Side-chain substitutions in a minibinder against a putative pre-16S rRNA nuclease

The surface covered by the binder was largely helical, bordered by loops and a short stretch of strand, and it mixed nonpolar side chains with charged ones. It belonged to a putative pre-16S rRNA nuclease from the Terrabacteria group, of which the sequence used may be a single domain.

Target sequence: MRVLAVDVGSVRTGLAISDELGILASPLPALHRTESIRKDARAIAETADRLKAERIVVGLPVGLDGTEGPAATMAREMAERISRYTRIPVVLHDERWTTVEAAERLREAGLDSRRARRVVDSQAAAVLLESYLETARQITPEDAGAP

Starting binder sequence: MKIKVKSKEEAIKLIKELAKEFNKLKEESFETGDFEELQKVKNLLKELFKEAIKQFKNDEEMRELLKKYLGPNGDVQIQKMLEEIEKEENQ

Computed backbone of the complex, before any changes:
């Protein structure tokens, strides 16, 4: 299953795509946010269609205690808007740790703070996608939904 | 660095306080592109989680709290911490 991951930011939207088997996550160029969430959502949906994604995963940036603030509200709105422009299923996935994990990866690769900031959005989307794919491999729908 | 807590109540309070600091630093670090302090607080949280698991081994409430803060892969991460603790105790 090819999956597109979306990390919604205030300035840019981070993107990552999996292979057809859903094993590897690769960062894609980020999209610049516009003044219109509707236009942003359409661009994401069109990207998902072009890449033949079978699922879109939108990161839900909750606080460590599970509380939802303005960023989580924006992510939920973006997910809803994307679903209006495509038949591809859109799901939310917890990303409370993805930013710090993405920054750690970039630091280990030797990128300085300026360069890290420019790519951290798409690297966070790749971390988000890896988390989603790992969770999906460990839990079947029956196990996740069973009473 | 070693973190010791006197009680379960103190451990819970400290976890909550560090989690609030992490949330604040995450927002600030994203704006500045400097993740050094965020990483330090992440490391302190990791050590505190390991110490809480060690000191309160069979406390189900502590286990559930840590799963809450670790997120959807919490069970896997707790298992890794238990393995690290065993490895350290065998040295």

All structures and effects on binding described here were computed, and none was measured in a laboratory. The starting minibinder, 91 residues long, could not be placed on the target with confidence. Each trial modified the best design so far and was compared with it. Residues belong to the binder unless identified as the target's.

Trial 1. Under Gln39→Ile + Val76→Lys, predicted affinity rose sharply, and both substitutions were carried forward. The binder now took up a defined position, with Ile39 in its second helix resting against target Glu104, and Lys76 in its fourth forming a salt bridge with target Glu134. A compact nonpolar contact and a charge pair plausibly helped to fix the orientation, although their shares could not be separated.

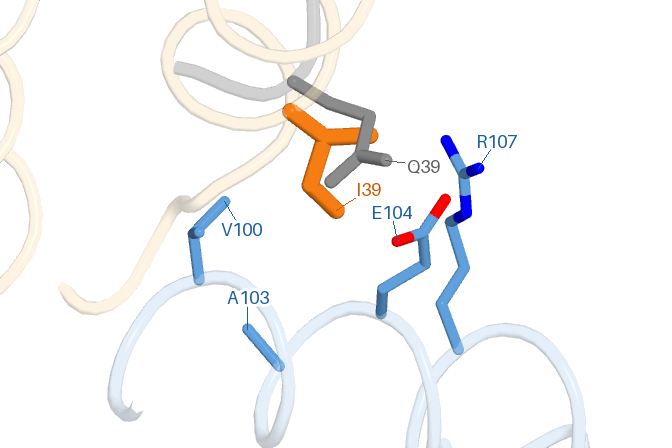
Gln39→Ile beside target Val100, Ala103, Glu104 and Arg107, with the old side chain in gray, the new in orange and target residues in blue, as in all close-ups. Here and below, any dashes link polar atoms that lie close in one sampled model; the text follows the consensus of the predictions, so the two can differ.

Trial 2. With Phe22→Asn + Ile39→Asp, modelled affinity was greatly lowered, and no reliable placement remained. Phe22, in the first helix, had covered target Leu64, Trp97 and Val100, a hydrophobic patch poorly suited to a small amide. Aspartate at 39 would also have brought a negative charge close to target Glu104. Either change could have unseated the binder.

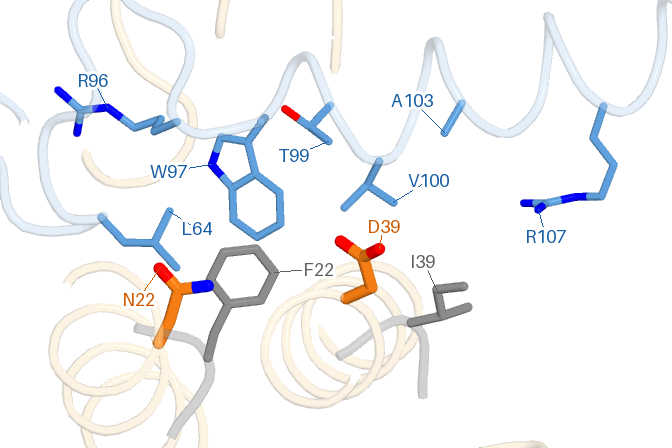
Phe22→Asn + Ile39→Asp, with target Leu64, Trp97, Val100 and Ala103 among the residues drawn.

Trial 3. For Lys26→Val + Lys76→Asn, binding was expected to be on par with the best design so far, which was retained. Val26 lost the lysine's hydrogen bond to the backbone of target Arg96, while Asn76 gave up the salt bridge to target Glu134 and only grazed target Gln138. Neither polar contact appeared essential, perhaps because water competes well for such groups.

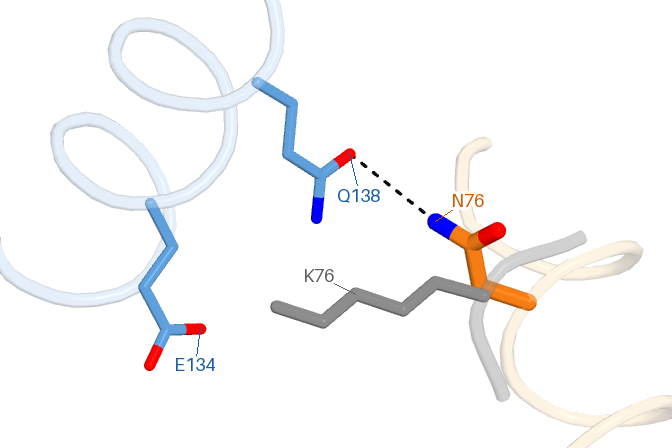
Lys76→Asn near target Glu134 and Gln138.

Trial 4. The predicted effect of Leu38→Phe + Leu45→Ala + Pro72→Gln was a large loss of binding, leaving the binder's position uncertain. Leu38 had lain against target Val100, Leu45 had lightly touched target Leu64 and Trp97, and the loop residue Pro72 had met target Asp94. Crowding at 38, a cavity at 45 and a looser loop were all possible causes.

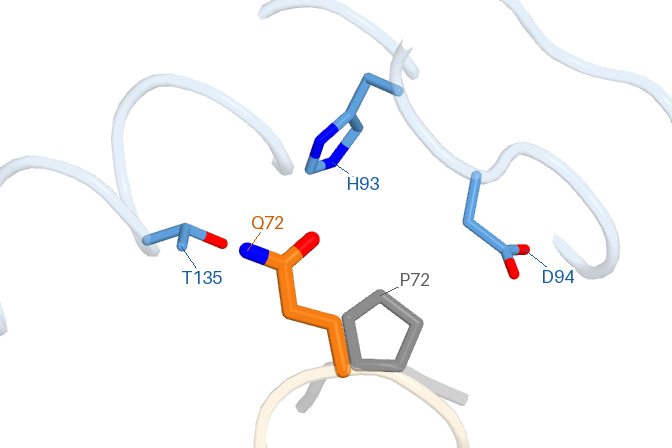
Pro72→Gln, overlaid on the earlier design's pose, with target His93, Asp94 and Thr135.

Trial 5. When Thr32→Asn + Ile39→Phe + Lys42→Arg was introduced, the modelled complex was weaker. The backbone hydrogen bond from position 32 to target Arg117 faded to a marginal contact. Arg42 preserved the lysine's packing on target Trp97 and Val100 and its salt bridge to target Glu104, while Phe39 spread from that glutamate to target Val100, Ala103 and Arg107. Broader contact therefore did not guarantee a better design.

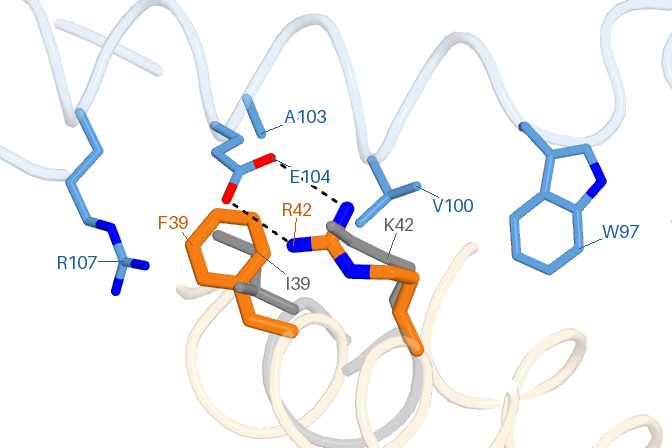
Ile39→Phe + Lys42→Arg against target Trp97, Val100, Ala103, Glu104 and Arg107.

Trial 6. Under Ala19→Leu + Leu70→Val, predicted affinity fell steeply. Position 19 still met target Leu64, and the backbone at 70 still bonded to target Trp97. Elsewhere, however, Asn23 lost its hold on target Gly63 and Leu64, and Lys26 its bond to target Arg96, while Tyr69 and Asn73 gained bonds to target Arg96 and His93, respectively. This redistribution suggested that the larger residue at 19 might have pushed the first helix away.

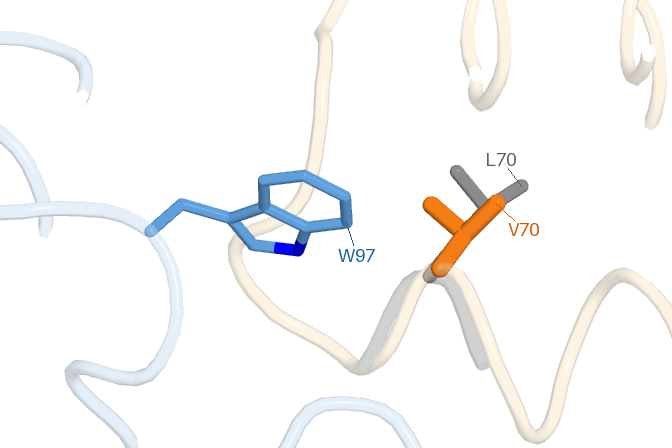
Leu70→Val beside target Trp97.

Trial 7. Relative to the best design so far, Phe22→Val + Thr32→Glu lowered computed affinity. Val22 reached target Leu64 but no longer Trp97 or Val100, and Lys26 moved against that target valine. Glu32 lost the backbone bond to target Arg117 despite its complementary charge. Nonpolar character at 22 seemed insufficient without the reach of a ring, though the change at 32 may have contributed.

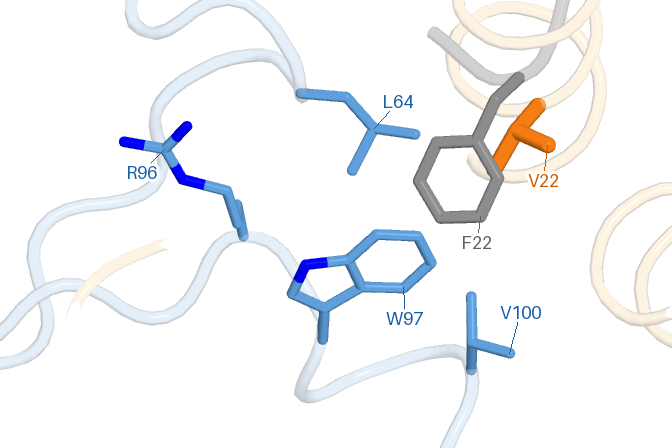
Phe22→Val with target Leu64, Arg96, Trp97 and Val100.

Trial 8. The Lys26→Glu + Tyr69→Phe variant was expected to bind more weakly. Glu26 lost the bond to the backbone of target Arg96, merely brushing that residue and target Thr99. Phe69, in the third helix, kept the tyrosine's packing on target Leu64 and Asp65 and its backbone bond to target Trp97. Since the bond from 26 had been lost without penalty in trial 3, the contacts did not readily explain the decline.

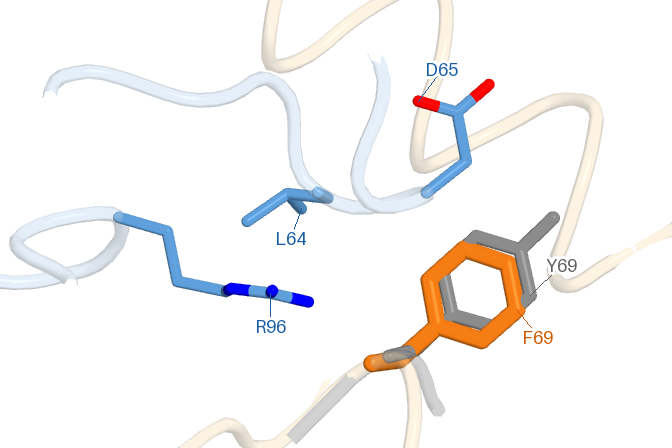
Tyr69→Phe near target Leu64, Asp65 and Arg96.

Trial 9. The effect of Phe49→Lys + Lys68→His was a marked reduction in predicted binding, with no dependable arrangement of the complex. Phe49 had rested on target Trp97, and Lys68 had lain along target Asp65 while its backbone bonded to target Arg96. Placing a charge beside the tryptophan was probably costly, as may have been removing one beside the aspartate.

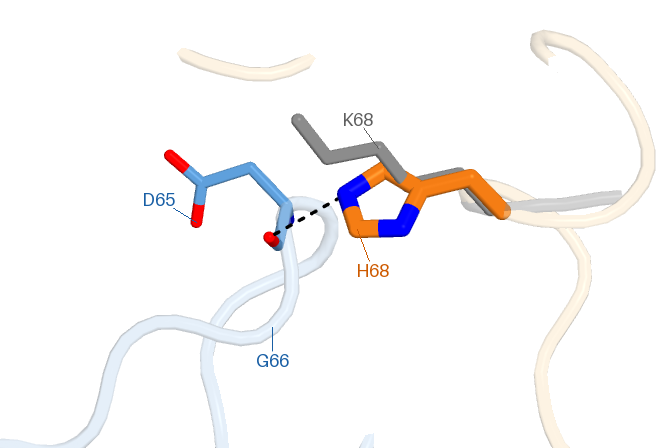
Lys68→His beside target Asp65 and Gly66.

Trial 10. When Asn23→Glu + Leu70→His was introduced, the complex was predicted to loosen. Glu23 retained the contact with target Gly63 and the hydrogen bond to the backbone of target Leu64, but His70 lost the backbone bond to target Trp97. The bond from Lys26 to target Arg96 and the packing of Lys76 on target Glu134 also disappeared. New contacts from Lys26 to target Thr99 and from Phe30 to target Val120 apparently did not compensate.

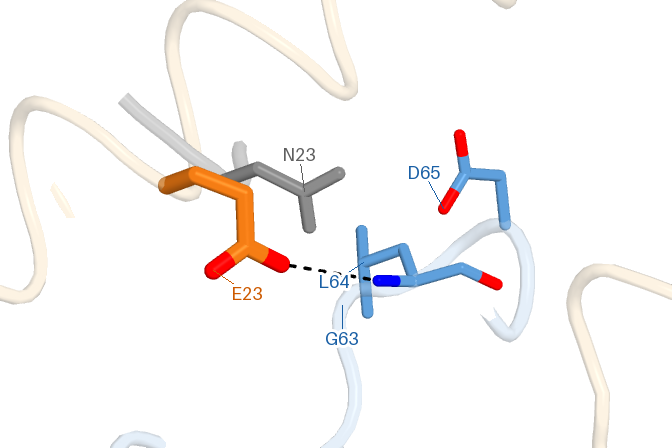
Asn23→Glu along target Gly63, Leu64 and Asp65.

Trial 11. Under Phe22→Trp + Leu38→Phe, modelled affinity dropped substantially. Trp22 kept target Leu64 and Val100 but exchanged Trp97 for Arg96, and Phe38 stayed on target Val100. Phe30 gained target Val120, while Lys26 lost its hydrogen bond. Two enlarged side chains around the same valine may have overfilled the space, consistent with the other Phe38 variant in trial 4.

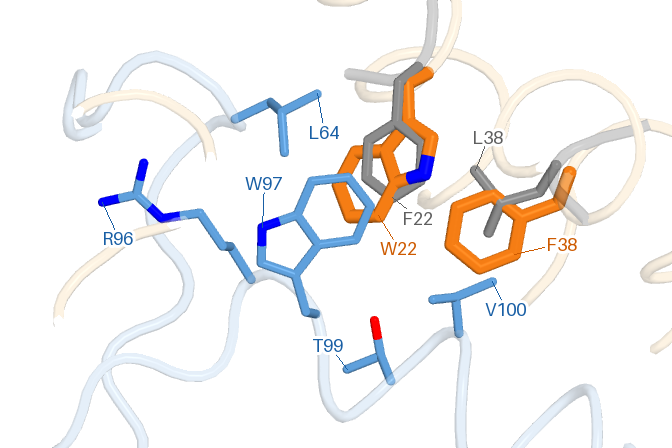
Phe22→Trp + Leu38→Phe around target Leu64, Arg96, Trp97, Thr99 and Val100.

Trial 12. With Asn23→Asp + Asn43→Arg + Gly71→Ala, predicted affinity was raised, and all three were carried forward. Asp23 kept the asparagine's contacts with target Gly63 and Leu64. Arg43 turned a glancing contact with target Glu104 into a salt bridge, despite the like charge of target Arg107 nearby. Ala71 lightly touched target Asp94, Arg96 and Trp97 and may have stiffened its loop. The new salt bridge was a plausible but unisolated source of the gain, which came even as Leu70 lost its bond to target Trp97 and Lys76 its packing on target Glu134.

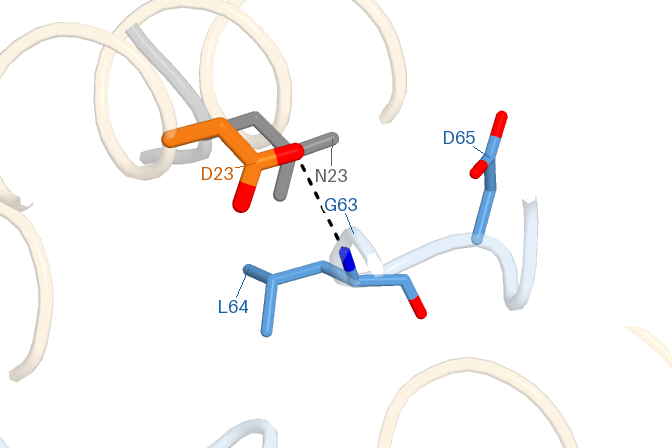
Asn23→Asp beside target Gly63, Leu64 and Asp65.

Trial 13. For Ala19→Ser + Phe35→Leu, expected binding matched that of the best design so far, and the pair was not adopted. Ser19 still met target Leu64, and Leu35, in the loop after the first helix, covered target Ala103 and Val120 as phenylalanine had. Lys42 added packing on target Glu104, and Lys68 a bond to the backbone of target Asp65. An aromatic ring seemed unnecessary at 35.

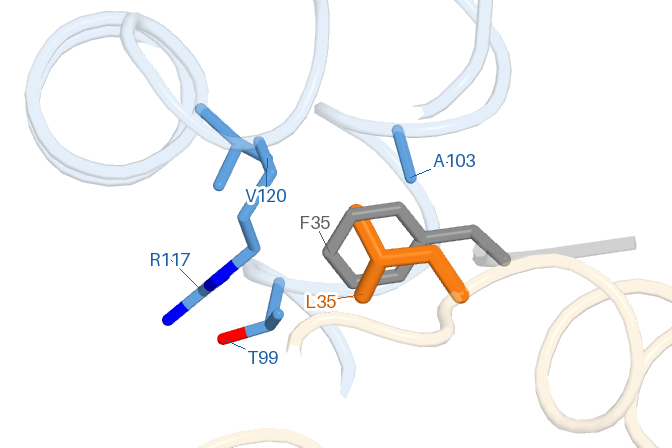
Phe35→Leu with target Thr99, Ala103, Arg117 and Val120.

Trial 14. Predicted binding was reduced by Asp23→Ile + Ala71→Gly. Ile23 packed on target Leu64, but it lost target Gly63 and could not hydrogen-bond to the exposed backbone there. Gly71 only brushed target Arg96, and the bond from Leu70 to target Trp97 returned. The result was consistent with a preference for a hydrogen-bond acceptor at 23, a less flexible loop at 71, or both.

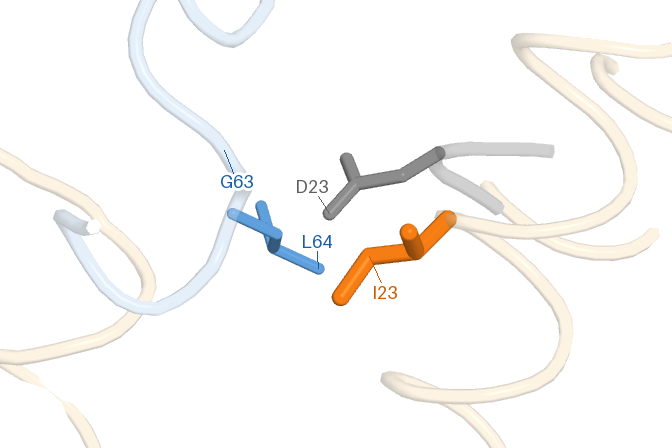
Asp23→Ile next to target Gly63 and Leu64.

Trial 15. When Ala19→Leu + Tyr69→Arg + Ala71→Trp was introduced, the modelled complex was far weaker and lost its defined geometry. Ala19 and Tyr69 had both packed on target Leu64, and Ala71 had sat near target Asp94, Arg96 and Trp97. Enlarging two small residues while replacing a ring with a charge probably disrupted this region. Leu19 had also featured in the large loss of trial 6.

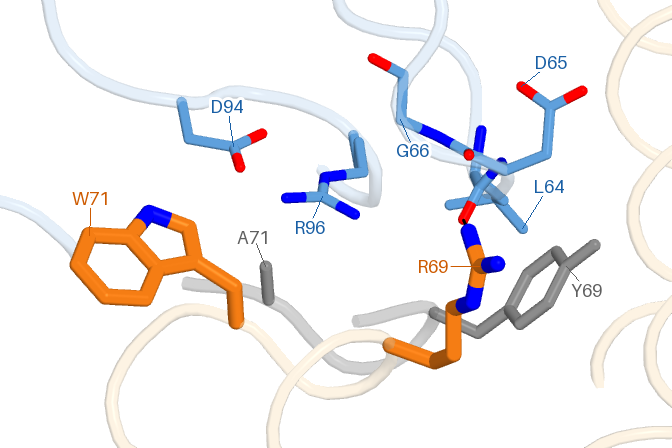
Tyr69→Arg + Ala71→Trp near target Leu64, Asp65, Gly66, Asp94 and Arg96.

Trial 16. Under Phe35→Leu + Glu36→Tyr, computed affinity went down. Leu35 kept target Ala103 and Val120 and added target Arg117, and Lys76 regained its packing on target Glu134. Tyr36, however, made no lasting contact, whereas the glutamate had formed a salt bridge with target Arg107. Because Leu35 had been tolerated in trial 13, the missing charge pair was the likelier cause.

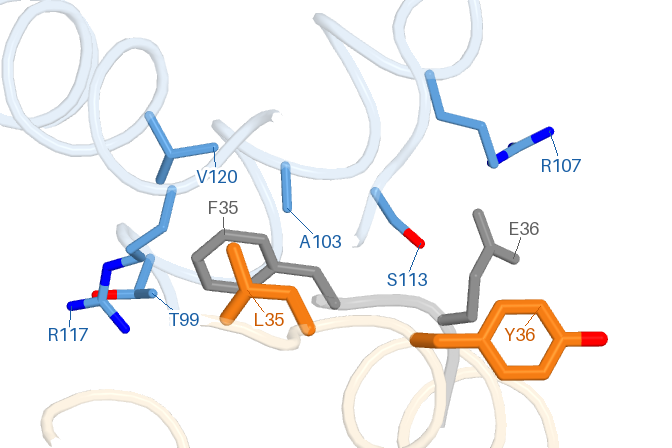
Phe35→Leu + Glu36→Tyr with target Ala103, Arg107, Arg117 and Val120 among the residues drawn.

Trial 17. With Ala19→Ser + Phe30→Leu, predicted affinity was raised, and both were kept. Ser19 remained against target Leu64 and Leu30 against target Thr99, so the contacts alone did not explain the gain. Ser19 had brought no net benefit in trial 13, which pointed tentatively to a better fit of leucine at 30.

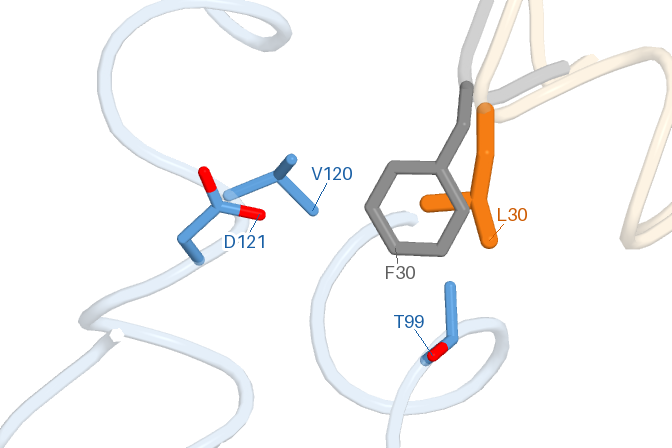
Phe30→Leu beside target Thr99, Val120 and Asp121.

The design from trial 17 was the best overall, with a confidently modelled interface and far stronger predicted binding than the start. It carried Ala19→Ser + Asn23→Asp + Phe30→Leu + Gln39→Ile + Asn43→Arg + Gly71→Ala + Val76→Lys.

Final binder sequence: MKIKVKSKEEAIKLIKELSKEFDKLKEESLETGDFEELIKVKRLLKELFKEAIKQFKNDEEMRELLKKYLAPNGDKQIQKMLEEIEKEENQ

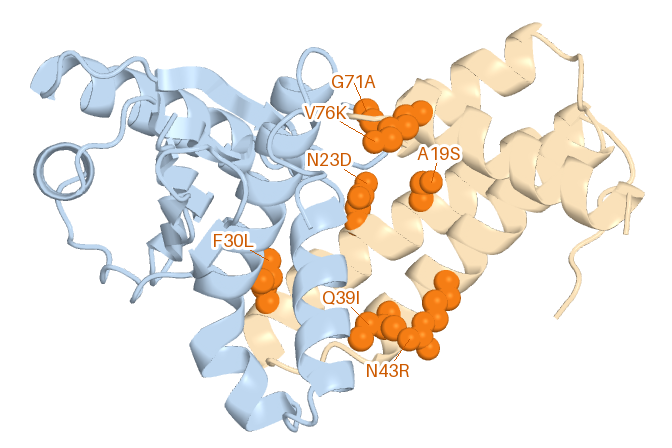
The final complex, with the target in pale blue, the binder in pale orange and side chains differing from the start as orange spheres.

Taken together, the predictions favored a closely fitted hydrophobic cover over target Leu64, Trp97 and Val100, supplied by Phe22, Leu38, Phe49 and Tyr69, with alanine or serine at 19. Beside it they favored isoleucine at 39, leucine at 30, and phenylalanine or leucine at 35. The preferred charges complemented the target helix, with Lys42 and Arg43 facing target Glu104 and Glu36 facing target Arg107. Aspartate at 23 suited the backbone of target Leu64, while the polar contacts of Lys26 and Lys76 appeared dispensable. Because substitutions were always tested in combination, these assignments remained inferences. The predictions argued against extra bulk at 19, 22, 38 or 71, a shortened side chain at 22, new charges at 39, 49 or 69, and loss of the acidic residue at 36.